The binder covers a stretch of beta strands and adjoining loops on the single-stranded DNA-binding protein of Borrelia. Aromatic and aliphatic side chains lie exposed along these strands, mixed with polar groups, lysines and arginines. Against this surface sits a helical minibinder of 80 residues.

Target sequence: MIFKEWKSDVGFMMMGVLMSDINNITLSGRLVRDSLLFYSSTNLAILNFSIANNIKVKRKGEWRDNAQFFNCVLFGKLAETLIHFLSKGKQVVVHGSMRHEYYKDKHSGVDKIKSIIFVDQLRLFDSDSKHYNPKVDIPIPVPACEFNEDIPF

Starting binder: DSEEERRALALRMFFYLVFALQQNGVEVTQEIANLAESAAILIVENGRQDYYSEIMTLIEGGYPDEGMEFMREVIAELGQ

Predicted complex (target, then binder):
Amino acid sequence: MIFKEWKSDVGFMMMGVLMSDINNITLSGRLVRDSLLFYSSTNLAILNFSIANNIKVKRKGEWRDNAQFFNCVLFGKLAETLIHFLSKGKQVVVHGSMRHEYYKDKHSGVDKIKSIIFVDQLRLFDSDSKHYNPKVDIPIPVPACEFNEDIPF
Amino acid sequence: DSEEERRALALRMFFYLVFALQQNGVEVTQEIANLAESAAILIVENGRQDYYSEIMTLIEGGYPDEGMEFMREVIAELGQ
């Protein structure tokens, strides 16, 4: 219930809205490994996954791939549903907020940055490509990953 | 430095520790997740960011077992 306590504290929410900047991120990407489901000591379900976001950038007149990796976390009942769909290679779109955490590498003395996207919405990429299949009378609807927005903000 | 900010920081440290372990070859079980959570909470409650830095340096340097042992040492020290 850690994030629900944050949401239910009107004073914190009001102060954040009045004094905070916008922190929203939307990315598409592909899972780099199977997602991991675990539980906090308060029985909050937690889904950890990482995505590779690959974009084309132009450098010296040529287009090059530029891959970046993003750690994502998602909570609650949705996490328990999504574990069954979020395996290595799965394409997703995530929306949420990003937080940085710094630590100092003790050997080099260099500050290192770790980032997490706190996911509040996720869309499964239903892109088995444009397949040329025989007509199916009853296509299975895209599974309603009905995102119940129980994300604790 | 409110209590809610400390809880949020502990939660983020918890997630970062789990990601670091997994990315460095540990098959993270619920028991290992519990270890990381306990260490993160105690680190934040006691203002010991230096312990978090040491643990992350070990894990990210390719010594995740030593990182986990340090978590156990932190819990033993700060959980008194």

All structures and outcomes here are computed, and nothing has been measured. Each round makes one swap in the incumbent, the best design so far.

Round 1: what does L9->R do in the binder's first helix, where the leucine only grazes target E101?

Prediction: The variant ranks far higher and becomes the incumbent. R9 finds no lasting partner, while binder F15 loses target I116 and binder F19 loses target F49. The contacts do not explain the gain, though a charge may suit this peripheral spot better than a greasy side chain.

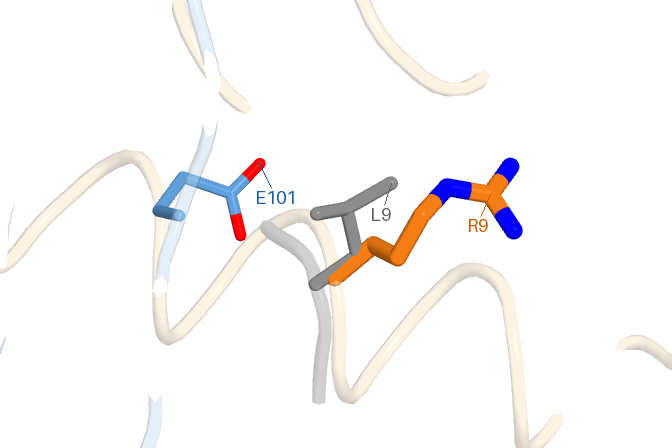
L9->R beside target E101, with the old side chain in gray, the new one in orange and target residues in blue. In every panel, a dashed line is a polar contact in that particular model; the text follows the consensus of the predictions, so the two can differ.

Round 2: how does M13->L fare, on the same helix, where the methionine has no consistent contact with the target?

Prediction: It ranks about level, so M13 stays. The leucine rests against target E101, and binder Q49 gains a hydrogen bond to the backbone of target Y102, but binder E54 loses its salt bridge to target K106. These and other shifts may cancel.

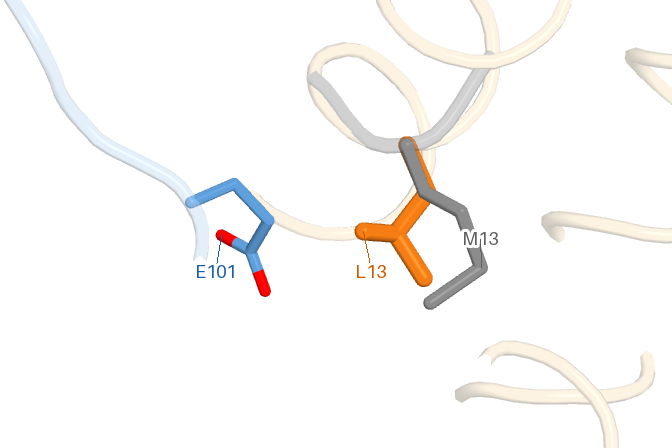
M13->L near target E101.

Round 3: what comes of E4->F, early in helix 1, where the glutamate has no regular target partner?

Prediction: It underperforms badly in silico and is dropped. The binder can no longer be placed reliably, so there are no contacts to interpret. Glutamate near the start of a helix often stabilizes it, and losing that support could matter.

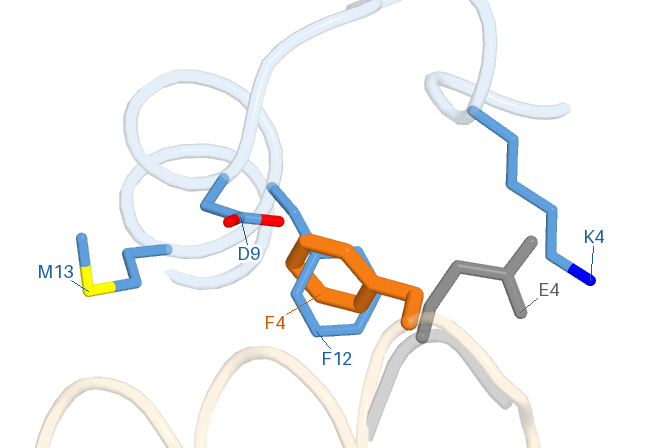
E4->F laid onto the earlier design's pose, with target K4, D9, F12 and M13.

Round 4: what about T57->W in helix 3, where the threonine touches target K106 and hydrogen-bonds to its backbone?

Prediction: The ranking hardly moves, and T57 remains. Tryptophan leans on target H107 instead, and binder E54 gains a hydrogen bond to that histidine. One hold on this loop seems to replace another.

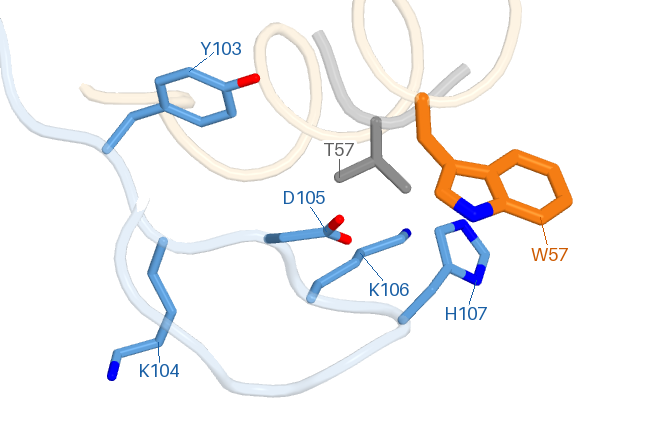
T57->W alongside target residues Y103 through H107.

Round 5: what happens with S53->D, also in helix 3, where the serine hydrogen-bonds to the backbone of target K104?

Prediction: This swap outperforms the incumbent in silico and is carried forward with R9. Aspartate keeps the backbone bond and also nestles against target Y103, K104 and K106. Binder T57 picks up target H107 and binder E60 picks up target Y103, although binder E54 gives up its salt bridge. A closer fit and a negative charge plausibly suit this lysine-rich stretch.

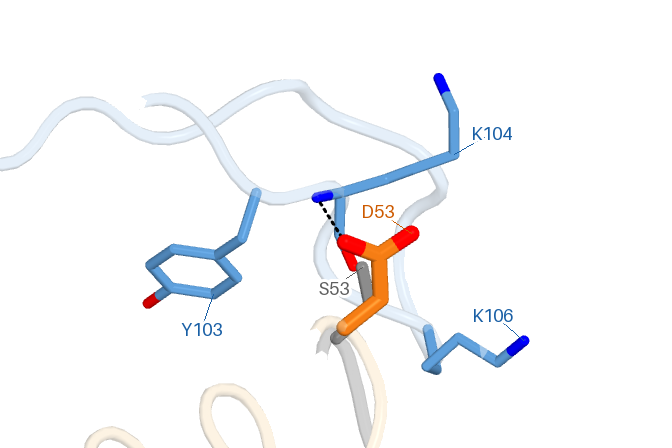
S53->D with target Y103, K104 and K106.

Round 6: with D53 in the binder, how does M13->L do, the methionine still lacking a steady partner?

Prediction: Again it roughly ties, and methionine is retained. L13 meets target E101 as before, and binder R9 now forms a salt bridge with that glutamate, while binder Q23 loses a hydrogen bond to target K114. Extra contact around target E101 apparently brings little net benefit.

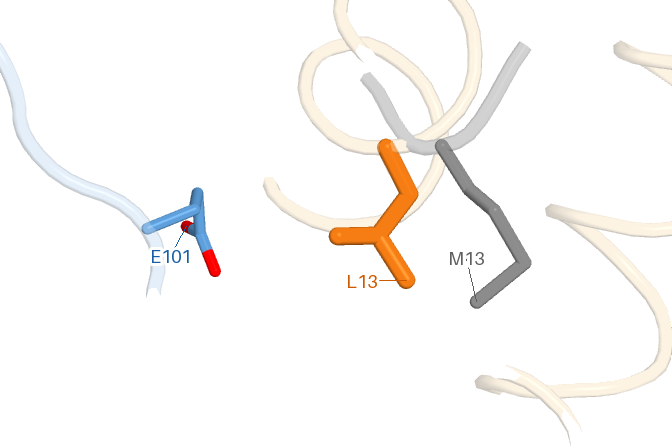
M13->L and target E101.

Round 7: what follows from Q23->D in helix 1, where the glutamine hydrogen-bonds to target N71 and K114?

Prediction: The rank is essentially unchanged, so Q23 stays. Aspartate preserves the bond to target N71 and forms salt bridges with target R33 and K114, while binder M56 slips off that lysine. The new ion pairs may only repay the cost of stripping water from the charges.

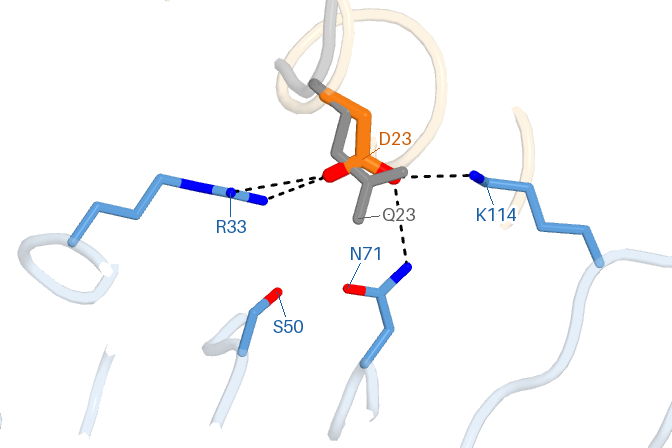
Q23->D among target R33, S50, N71 and K114.

Round 8: how about Q22->D next door, where the glutamine lies against target L36?

Prediction: Neither version clearly outranks the other, and the incumbent stands. The shorter aspartate still reaches target L36, which suggests that this contact does not depend on glutamine's amide.

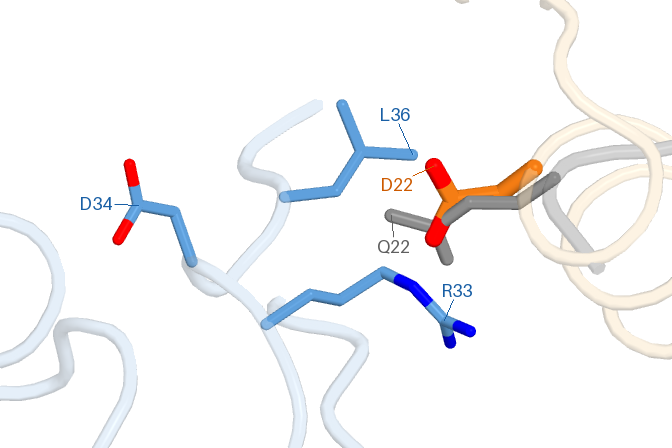
Q22->D near target R33, D34 and L36.

Round 9: what does Q30->K do in helix 2, where the glutamine rests on target Y39 and hydrogen-bonds to its backbone?

Prediction: It ranks far lower and is set aside, with no trustworthy bound arrangement. Glutamine can both donate and accept hydrogen bonds, whereas lysine's side chain only donates, so lysine may be a poor match for this piece of target backbone.

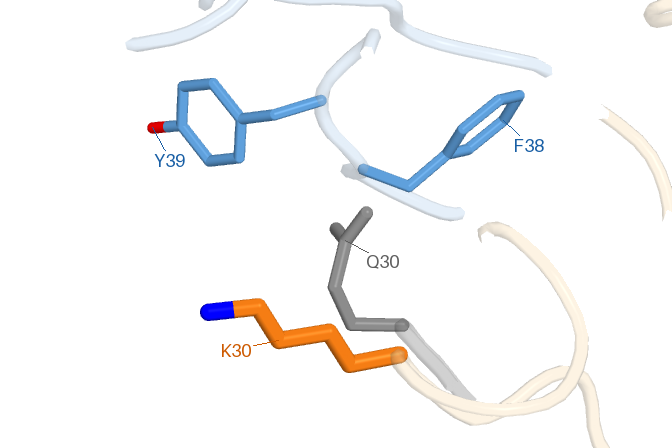
Q30->K laid onto the earlier design's pose, with target F38 and Y39.

Round 10: where does E54->M land, replacing a helix 3 glutamate that touches target K106?

Prediction: Far lower in the ranking, so E54 is kept. No dependable complex emerges, leaving the cause uncertain. A hydrophobic side chain may be unwelcome beside this charged loop.

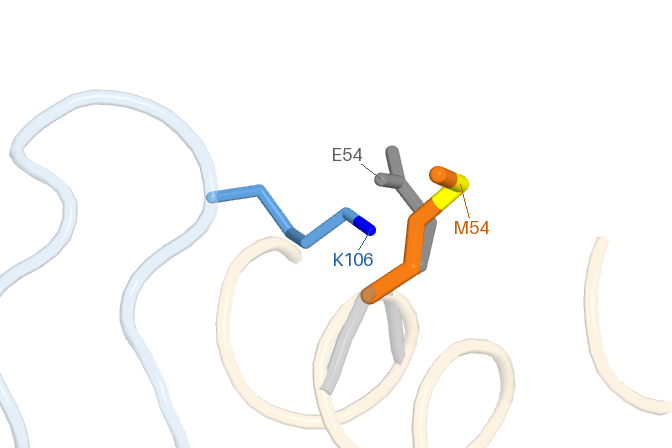
E54->M laid onto the earlier design's pose, beside target K106.

Round 11: what is the effect of A33->L in helix 2, where the alanine sits against target F38?

Prediction: Leucine underperforms by a wide margin in silico, and alanine stays. The binder's position becomes uncertain. Since binder F14 and V18 also gather around target F38 in the starting complex, there is probably little room for more than a methyl group.

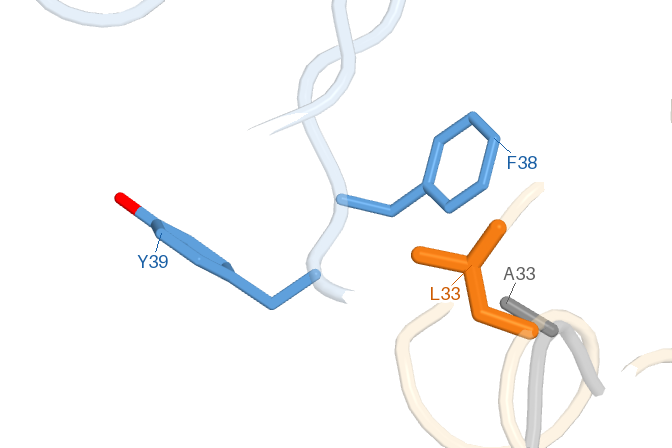
A33->L laid onto the earlier design's pose, with target F38 and Y39.

Round 12: how does F19->Y play out in helix 1, where the ring contacts target N48, N71, C72 and I116?

Prediction: The variant ranks much lower and is discarded. Tyrosine hydrogen-bonds to target S50, N71 and the backbone of F49, but loses touch with target C72 and I116. Satisfying the hydroxyl seems to pull the ring away from nonpolar packing that is worth more than the new bonds.

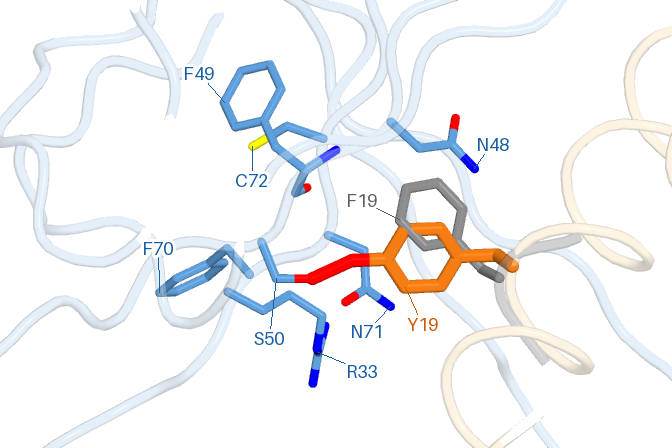
F19->Y among target R33, N48, F49, S50, F70, N71 and C72.

Round 13: what does F14->Y do on the same helix, where the phenylalanine meets target F38, S40 and I46?

Prediction: It ranks lower, and F14 remains. Tyrosine holds on to target F38 and S40 and adds a hydrogen bond to the backbone of target Y39, but lets go of target I46. Here too, a polar bond appears to be poor compensation for a hydrophobic contact.

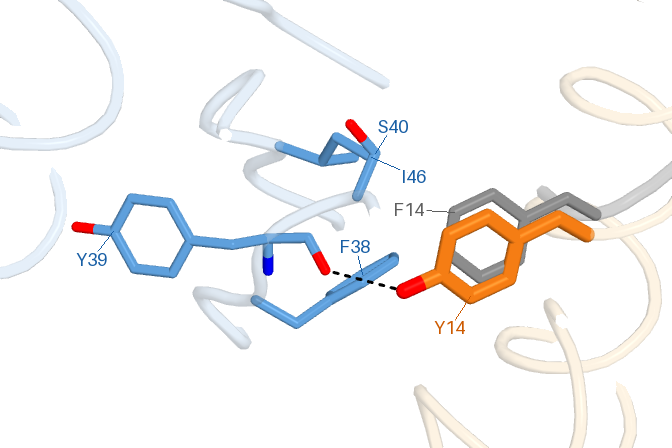
F14->Y with target F38, Y39, S40 and I46.

Round 14: what about F15->I, one residue along, where the ring lies on target I46, F75 and F118?

Prediction: Isoleucine ranks higher, joining R9 and D53 in the incumbent. It keeps target F75 and engages target V73, giving up the ring's other partners. Elsewhere, binder L11 settles onto target L44, and binder Q23 loses its bond to target K114. The smaller, branched side chain may let the helix seat more comfortably on the strands.

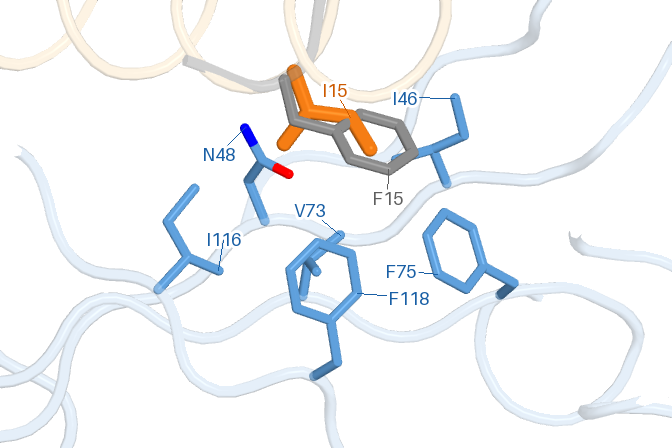
F15->I among target I46, N48, V73, F75, I116 and F118.

Round 15: how does E54->D fare, shortening the acidic side chain that lies against target K106?

Prediction: It ranks about the same, leaving the incumbent in place. Aspartate makes a salt bridge with target K106, and binder T57 gains a hydrogen bond to the backbone of target K104. Competition from water may limit what these additions are worth.

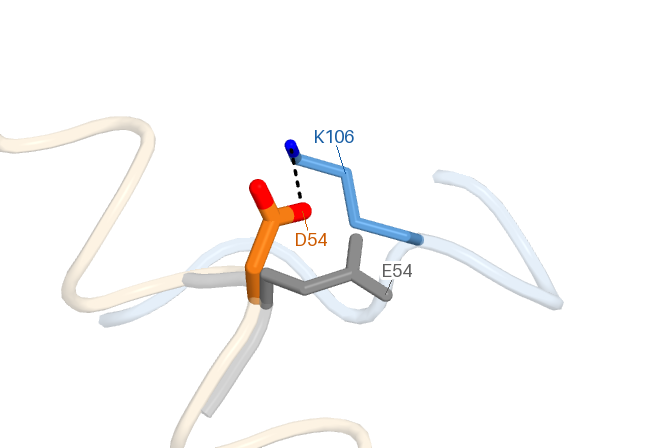
E54->D beside target K106.

Round 16: what happens with E54->R, which reverses the charge of that same neighbor of target K106?

Prediction: The result is a near tie, and E54 stays. Arginine only brushes the lysine. With glutamate, aspartate and arginine ranking alike and methionine far lower, the position seems to need a hydrophilic side chain more than a particular charge, though the contacts alone do not establish this.

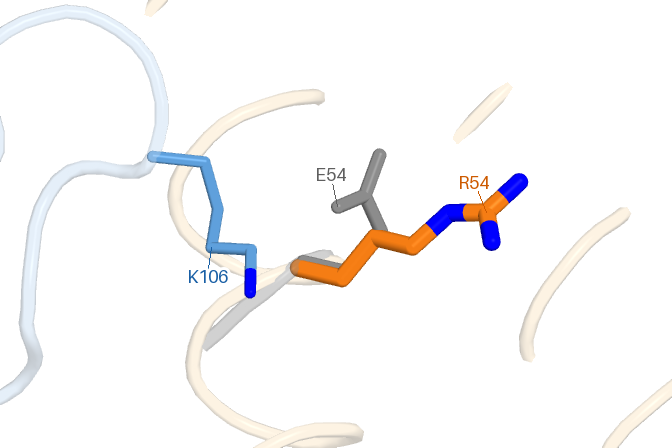
E54->R beside target K106.

The best design overall is L9->R + S53->D + F15->I. It ranks far higher than the start, and its interface is predicted with confidence.

Final binder: DSEEERRARALRMFIYLVFALQQNGVEVTQEIANLAESAAILIVENGRQDYYDEIMTLIEGGYPDEGMEFMREVIAELGQ

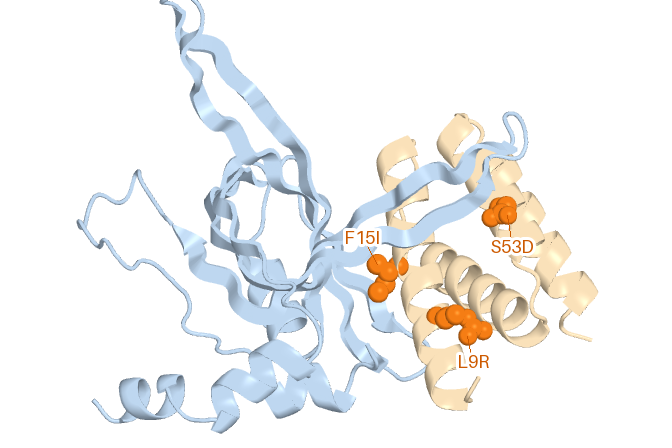
The whole final complex, with the target in pale blue, the binder in pale orange and side chains that differ from the start as orange spheres.

What does this target want from a binder? The predictions favor a nonpolar face on helix 1: F14 against target F38 and I46, I15 against target V73 and F75, and F19 reaching target C72 and I116. Isoleucine is preferred to phenylalanine at binder position 15, and phenylalanine to tyrosine at 14 and especially 19. Binder R12 and Y16, never varied here, add a salt bridge to target E101 and a backbone hydrogen bond to target R99, respectively.

On helix 2, the predictions favor a small residue at 33, facing target F38, and glutamine at 30 for the backbone of target Y39. On helix 3, they favor aspartate at 53, beside target K104 and K106, and a charged residue of either sign at 54. Away from the main contacts, binder positions 4 and 9 both do better with the charged residues tried, glutamate and arginine respectively.

The changes to avoid, by these predictions, are hydrophobic side chains at binder positions 4, 9 and 54, bulk at 33, lysine at 30, and hydroxyls that buy hydrogen bonds at the expense of nonpolar packing. An added salt bridge alone is no reason to expect tighter binding.